A tyrosine on the target's last helix stands out at this site, with side chains from two binder helices gathered around it. The target is the antitoxin Xre/MbcA/ParS-like toxin-binding domain-containing protein of Caulobacter henricii, and the binder is a three-helix minibinder of 63 residues.

Target sequence: MRTMSRCMNADLDQAHDAELLLASGRALSGSELASTVQQIADRSGDILGSKEHAYTWLQSHLIPAFGGKTAQQIIAQGWGQAILDYLDELRYGGRG

Starting binder: MTTKEIIREARKIYREIRKNRKSKKAEETIAEAEAAGYSPEETDFLLQIEIVLIYYIKAKAKS

Backbone model:
């Protein structure tokens, strides 16, 4: 199935291990996915220039570490909270 | 490991990569973002997200 066409030598086995673990998440419903994608787009639009550009990133940009999956595909496996928590850390800096 | 600790560790790794630029995975991410027309600031965001996803998933899957 997977061939040597994927070159993952630099970020070592850590990225490969994370890719293998994607399926261990909880798959989102369609409405959960849409809501999470919208929240991320809303909160990353300033960084990415616009909400439209944020949606393009989420839906179309392939993330090399995850075998060419988009962020939306990763979010669909239940991992969008990682992105939301990162955005919270950027905005609030760990207020606790 | 808390979410805050996971994200702090990922950002520490990002800072080392930015200084040294020795990670081929990071170079791939940067090259693809530049080819897609992202600014340097946007590219930094994309690299950080990739690293955060890697470390978050590994940490949470072990829990």
């Amino acid at each position: 199935m997977r061939t040597m066409s994927r070159c993952m030598n630099a970020d070592l086995d850590q990225a490969h291990d994370a890719e293998l673990l994607l399926a261990s998440g909880r798959a989102l419903s369609g409405s959960e996915l849409a809501s999470t994608v919208q929240q991320i787009a809303d909160r990353s639009g300033d960084i990415l220039g616009s909400k439209e550009h944020a949606y393009t990133w989420l839906q179309s940009h392939l993330i090399p570490a995850f075998g060419g999956k988009t962020a939306q595909q990763i979010i669909a496996q239940g991992w969008g909270q990682a992105i939301l928590d990162y955005l919270d850390e950027l905005r609030y800096g760990g207020r606790g | 490991m808390t979410t805050k600790e996971i994200i702090r560790e990922a950002r520490k790794i990002y800072r080392e990569i930015r200084k040294n630029r020795k990670s081929k995975k990071a170079e791939e991410t940067i090259a693809e973002a530049e080819a897609a027309g992202y600014s340097p600031e946007e590219t930094d965001f994309l690299l950080q997200i990739e690293i955060v996803l890697i470390y978050y998933i590994k940490a949470k899957a072990k829990s």

Every structure here is modelled, and every verdict on binding is a prediction from that model, not a measurement. The tyrosine is target Y86. Each trial mutates the current lead, initially the starting binder.

## Trial 1

Should E32→Q, in helix 2, weaken binding?

Result: No, predicted binding is about the same. Packing against target P64 gives way to a hydrogen bond with the target L62 backbone, apparently an even trade. The mutation is not kept.

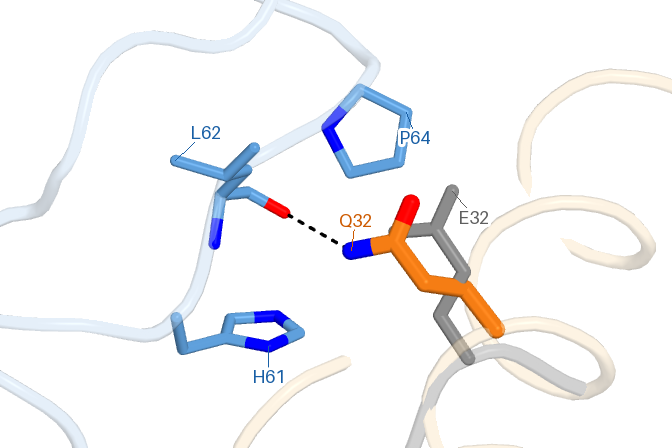
E32→Q beside target H61, L62 and P64, with the old side chain gray, the new one orange and target residues blue. The close-ups each come from a single predicted structure, whose polar contacts are dashed; the description keeps to bonds found in a majority of the models.

## Trial 2

Is binding better after I7→F in helix 1 and I49→Y in helix 3?

Result: No, it is predicted to be far worse. Both positions keep their partners, including target Y86. The rings may crowd spaces that suit isoleucine, but neither can be blamed alone.

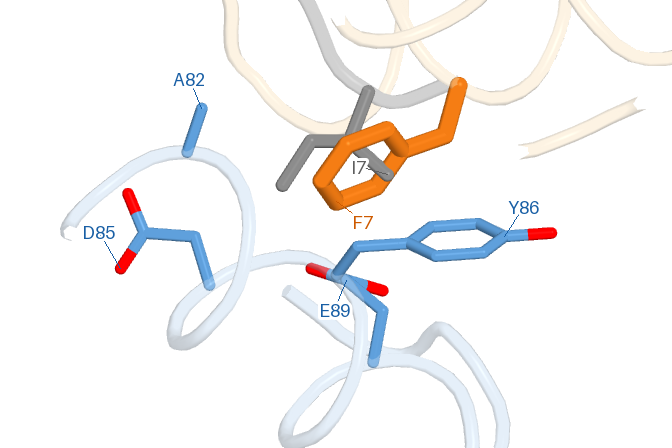
I7→F beside target A82, D85, Y86 and E89.

## Trial 3

Would T29→S in helix 2 and E42→Q in helix 3 tighten or loosen the grip?

Result: Tighten it, in the model. Binder T29 only grazes target P64, whereas serine rests against it and hydrogen-bonds to target H61. Binder Q42 adds hydrogen bonds to the target backbone at I47 and L48. Either could help, and both enter the current lead.

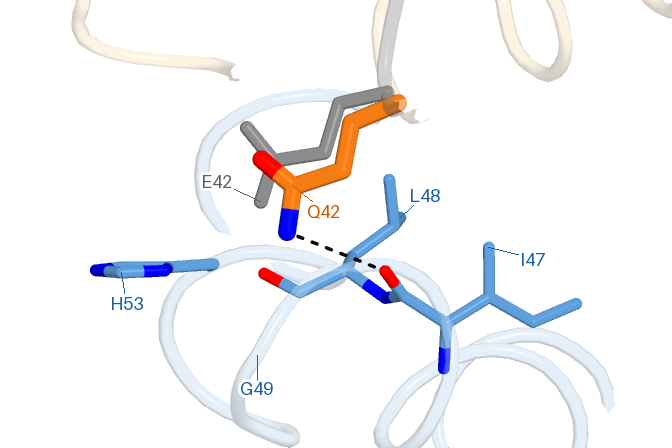
E42→Q beside target I47, L48, G49 and H53.

## Trial 4

Is the effect of Q48→W, in helix 3, on affinity positive, negative or null?

Result: Strongly negative, as computed. Tryptophan still lies against target Y86 but loses glutamine's hydrogen bond to it, suggesting that a slim polar partner suits this spot better than a large ring.

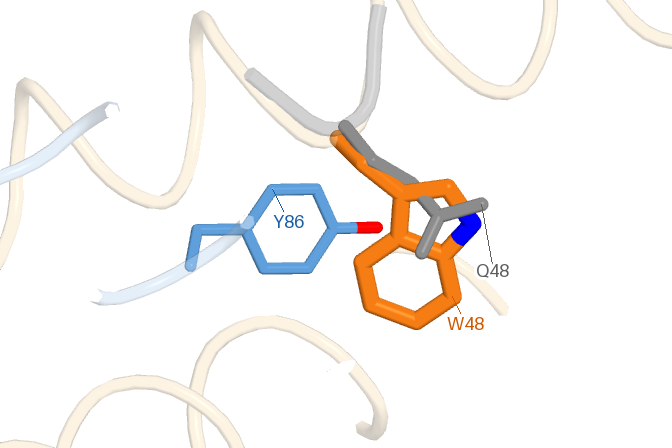
Q48→W beside target Y86.

## Trial 5

Should I57→F, in helix 3, make the design bind worse than the current lead?

Result: Yes, far worse by prediction. Phenylalanine meets the same hydrophobic pocket of target A18, L21, F66 and W79, while binder I54 loses touch with target A15. The ring may be too bulky for the pocket.

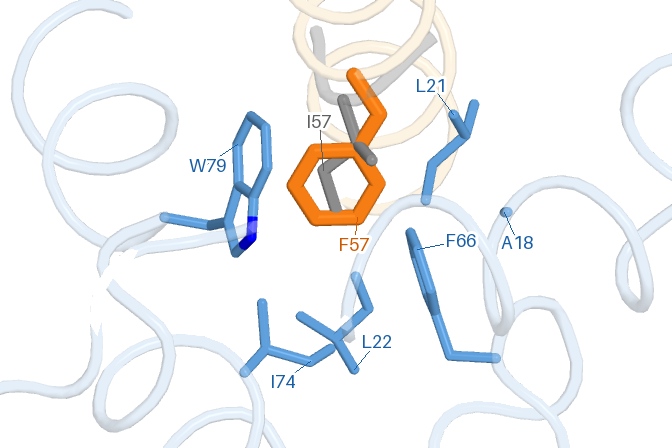
I57→F among target A18, L21, L22, F66, I74 and W79.

## Trial 6

Does Y38→I, in the loop before helix 3, improve binding?

Result: No, predicted binding is worse. Tyrosine leans on target L48 and W57 and hydrogen-bonds to the target backbone at H53 and W57. Isoleucine makes no lasting contact, probably for lack of reach, and the binder shifts.

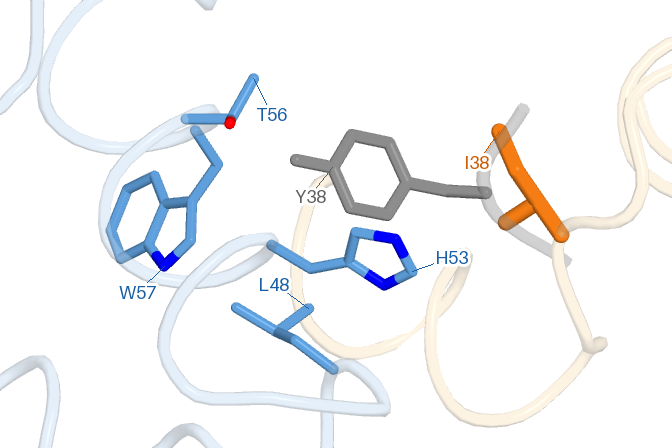
Y38→I beside target L48, H53, T56 and W57.

## Trial 7

Would Q42→E, restoring the original residue, tighten or loosen the grip?

Result: Loosen it, the model predicts. Glutamate still touches target L48 but, lacking an amide, cannot donate hydrogen bonds to backbone carbonyls. This isolates a benefit of binder Q42, while the share of binder S29 remains unknown.

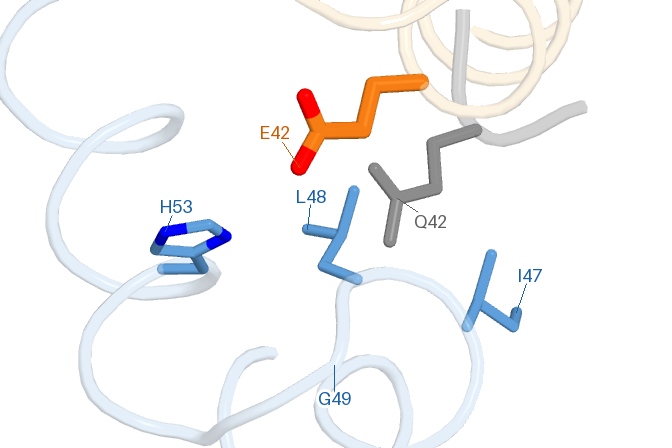
Q42→E beside target I47, L48, G49 and H53.

## Trial 8

Is the effect of E32→D on affinity positive, negative or null?

Result: Positive, by prediction. Glutamate touches target H61 and hydrogen-bonds to the target L62 backbone, while the shorter aspartate hardly reaches either. The contacts do not explain the gain. D32 joins the current lead.

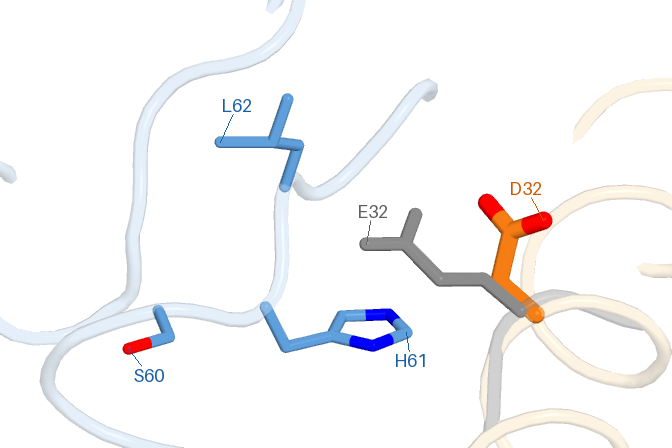
E32→D beside target S60, H61 and L62.

## Trial 9

Should S23→L in the first loop and A61→N in helix 3 weaken binding?

Result: Yes, the predicted loss is large. Leucine gives up serine's faint contacts around target D11. Asparagine stays on target L21 and adds a hydrogen bond to target S24, while binder K25 leaves target P64 and A65. The two mutations' effects cannot be separated.

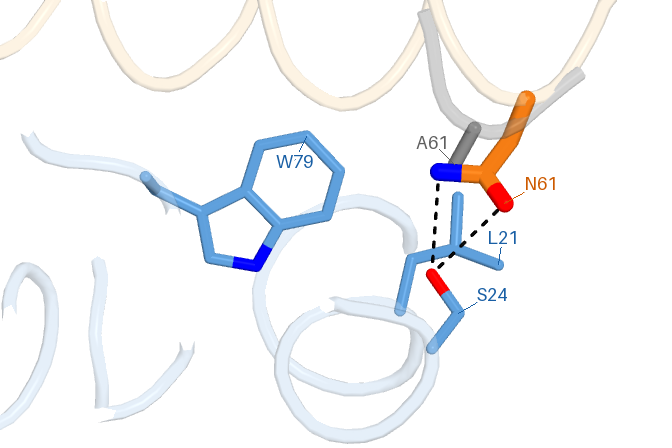
A61→N beside target L21, S24 and W79.

## Trial 10

Is binding better after Q42→V and A61→L, at opposite ends of helix 3?

Result: No, it is computed to be far worse. Valine's side chain cannot make glutamine's hydrogen bonds, position 61 trades target L21 for S24, and the binder moves. Lost bonds and added bulk could both contribute.

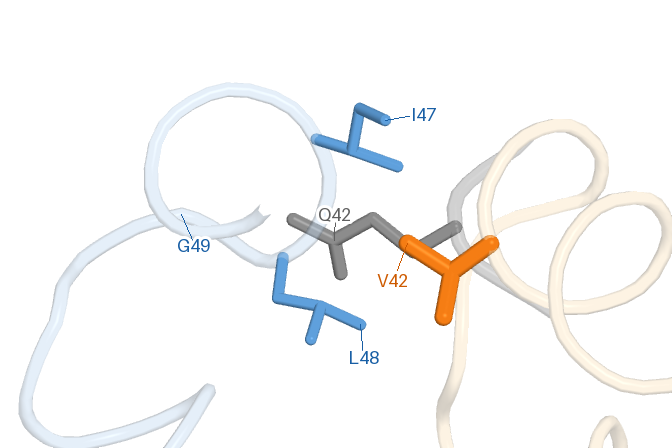
Q42→V beside target I47, L48 and G49.

## Trial 11

Would I13→Y in helix 1, together with D32→Q, tighten or loosen the grip?

Result: Tighten it, as modelled. Binder I13 has no stable partner, but the longer tyrosine hydrogen-bonds to target D11. Glutamine reaches target H61 and L62, bonding to the latter's backbone. Neither earns sole credit, and both join the current lead.

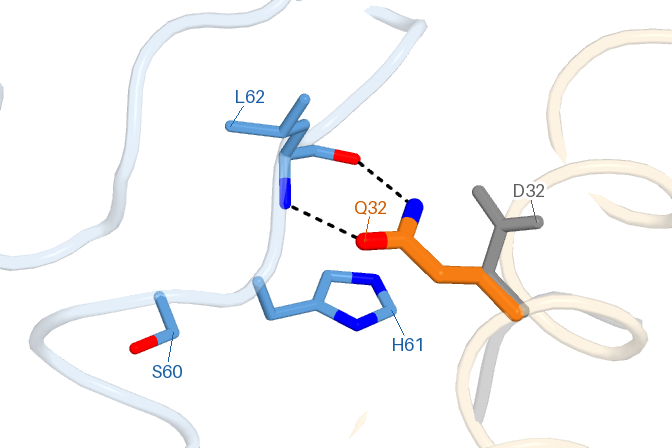
D32→Q beside target S60, H61 and L62.

## Trial 12

Is the effect of E28→S in helix 2 and E50→F in helix 3 positive, negative or null?

Result: Strongly negative for predicted affinity. Position 28 loses its contact with target P64. Phenylalanine gives up a hydrogen bond to target H61 and reaches a hydrophobic patch including target L12, A15 and F66. The binder sits differently, and the new packing apparently fails to repay the combined losses.

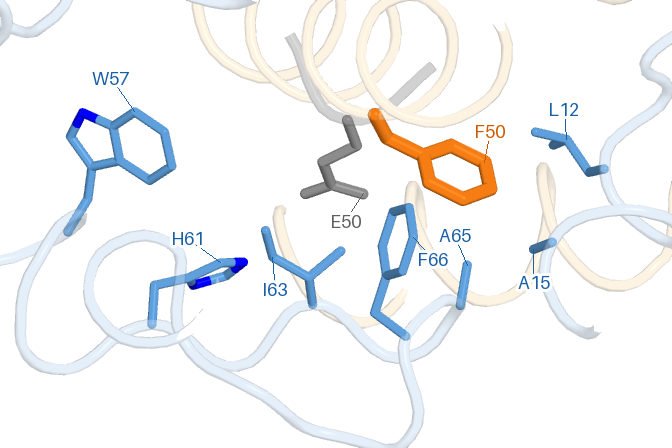
E50→F among target L12, A15, W57, H61, I63, A65 and F66.

## Trial 13

Should E16→A in helix 1, together with A61→N, weaken binding?

Result: Yes, weaker binding is expected. Position 16 has no lasting target contact before or after. Asparagine again bonds to target S24, but binder Y55 loses its hydrogen bond to target Q14. Suspicion falls on A61→N, though it is not tested alone.

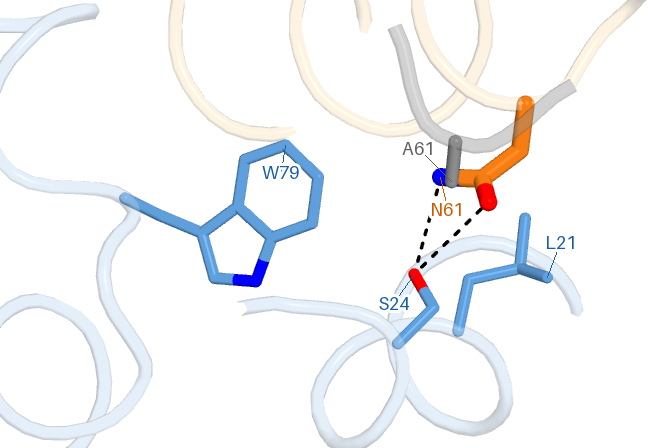
A61→N beside target L21, S24 and W79.

## Trial 14

Is binding better after Q32→A, or not?

Result: Not better; the prediction is far worse. Alanine loses the hydrogen bond to target L62, and binder S29 lets go of target H61 and P64. Since aspartate does well with little contact, the lost L62 bond is an incomplete explanation. A polar residue here may help keep helix 2 seated.

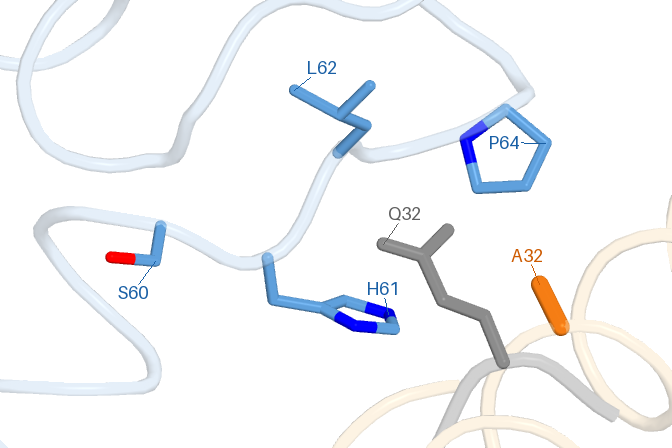
Q32→A beside target S60, H61, L62 and P64.

## Trial 15

Would K24→R in helix 2, together with Y38→F, tighten or loosen the grip?

Result: Neither, by prediction. The backbone of binder R24 gains a hydrogen bond to target D13. Phenylalanine loses tyrosine's hydrogen bonds but still covers target L48 and W57. The ring may matter more than the hydroxyl, unless arginine masks a loss. The current lead stays.

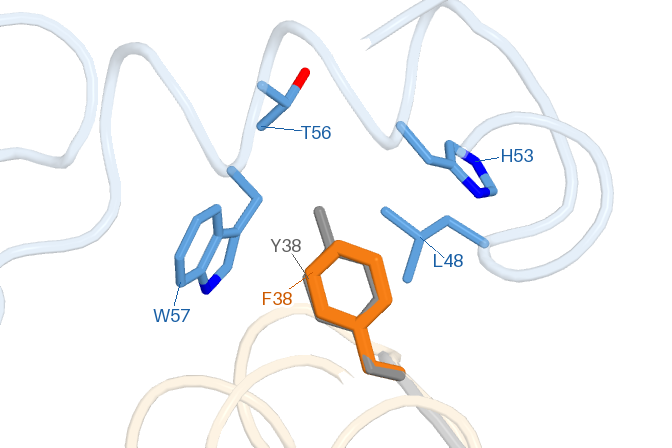
Y38→F beside target L48, H53, T56 and W57.

## Trial 16

Is the effect of Y38→F with I57→E positive, negative or null?

Result: Strongly negative for computed affinity. Phenylalanine packs as in the previous trial. Glutamate hydrogen-bonds to target H16 but abandons target A18, F66 and W79, and the binder shifts. A charge at this hydrophobic pocket is the likelier cause.

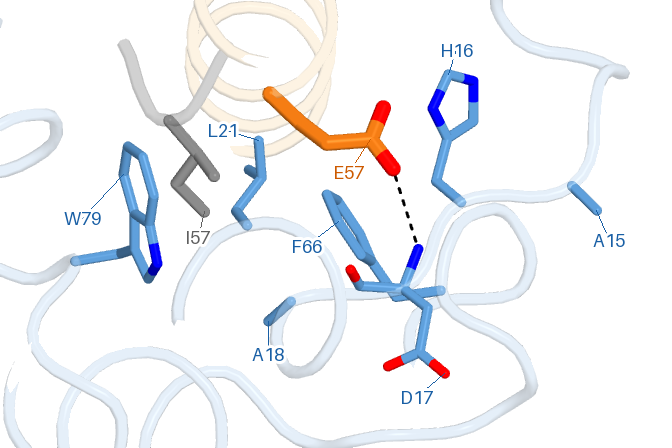
I57→E among target H16, A18, L21, F66 and W79.

## What the target wants

The best design comes from trial 11. It carries I13→Y, T29→S, E32→Q and E42→Q, has a confidently modelled interface, and is predicted to bind far better than the start.

Final binder: MTTKEIIREARKYYREIRKNRKSKKAEESIAQAEAAGYSPEQTDFLLQIEIVLIYYIKAKAKS

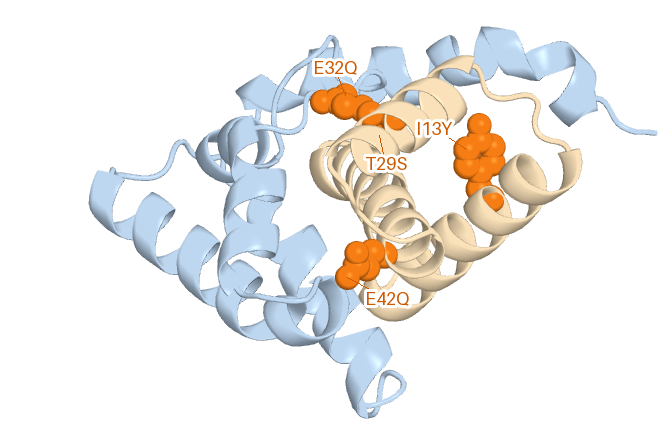
The final complex, with the target pale blue, the binder pale orange and side chains that differ from the start as orange spheres.

Binder helix 3 carries the modelled interface, with F45, I49, L53, I54 and I57 covering the target's hydrophobic surface. The predictions favor isoleucine at binder position 57 and, less certainly, at 7 and 49. They also favor glutamine at 48, facing target Y86, and at 42, facing the target backbone at I47 and L48.

Around this core, they favor an aromatic ring at binder position 38 and a polar side chain at 32. Binder Y13, S23, E28, S29, E50 and a small residue at 61 have support only from paired mutations. The predictions argue against larger rings in the core, a charge at 57, and giving up either glutamine's hydrogen bonds on helix 3.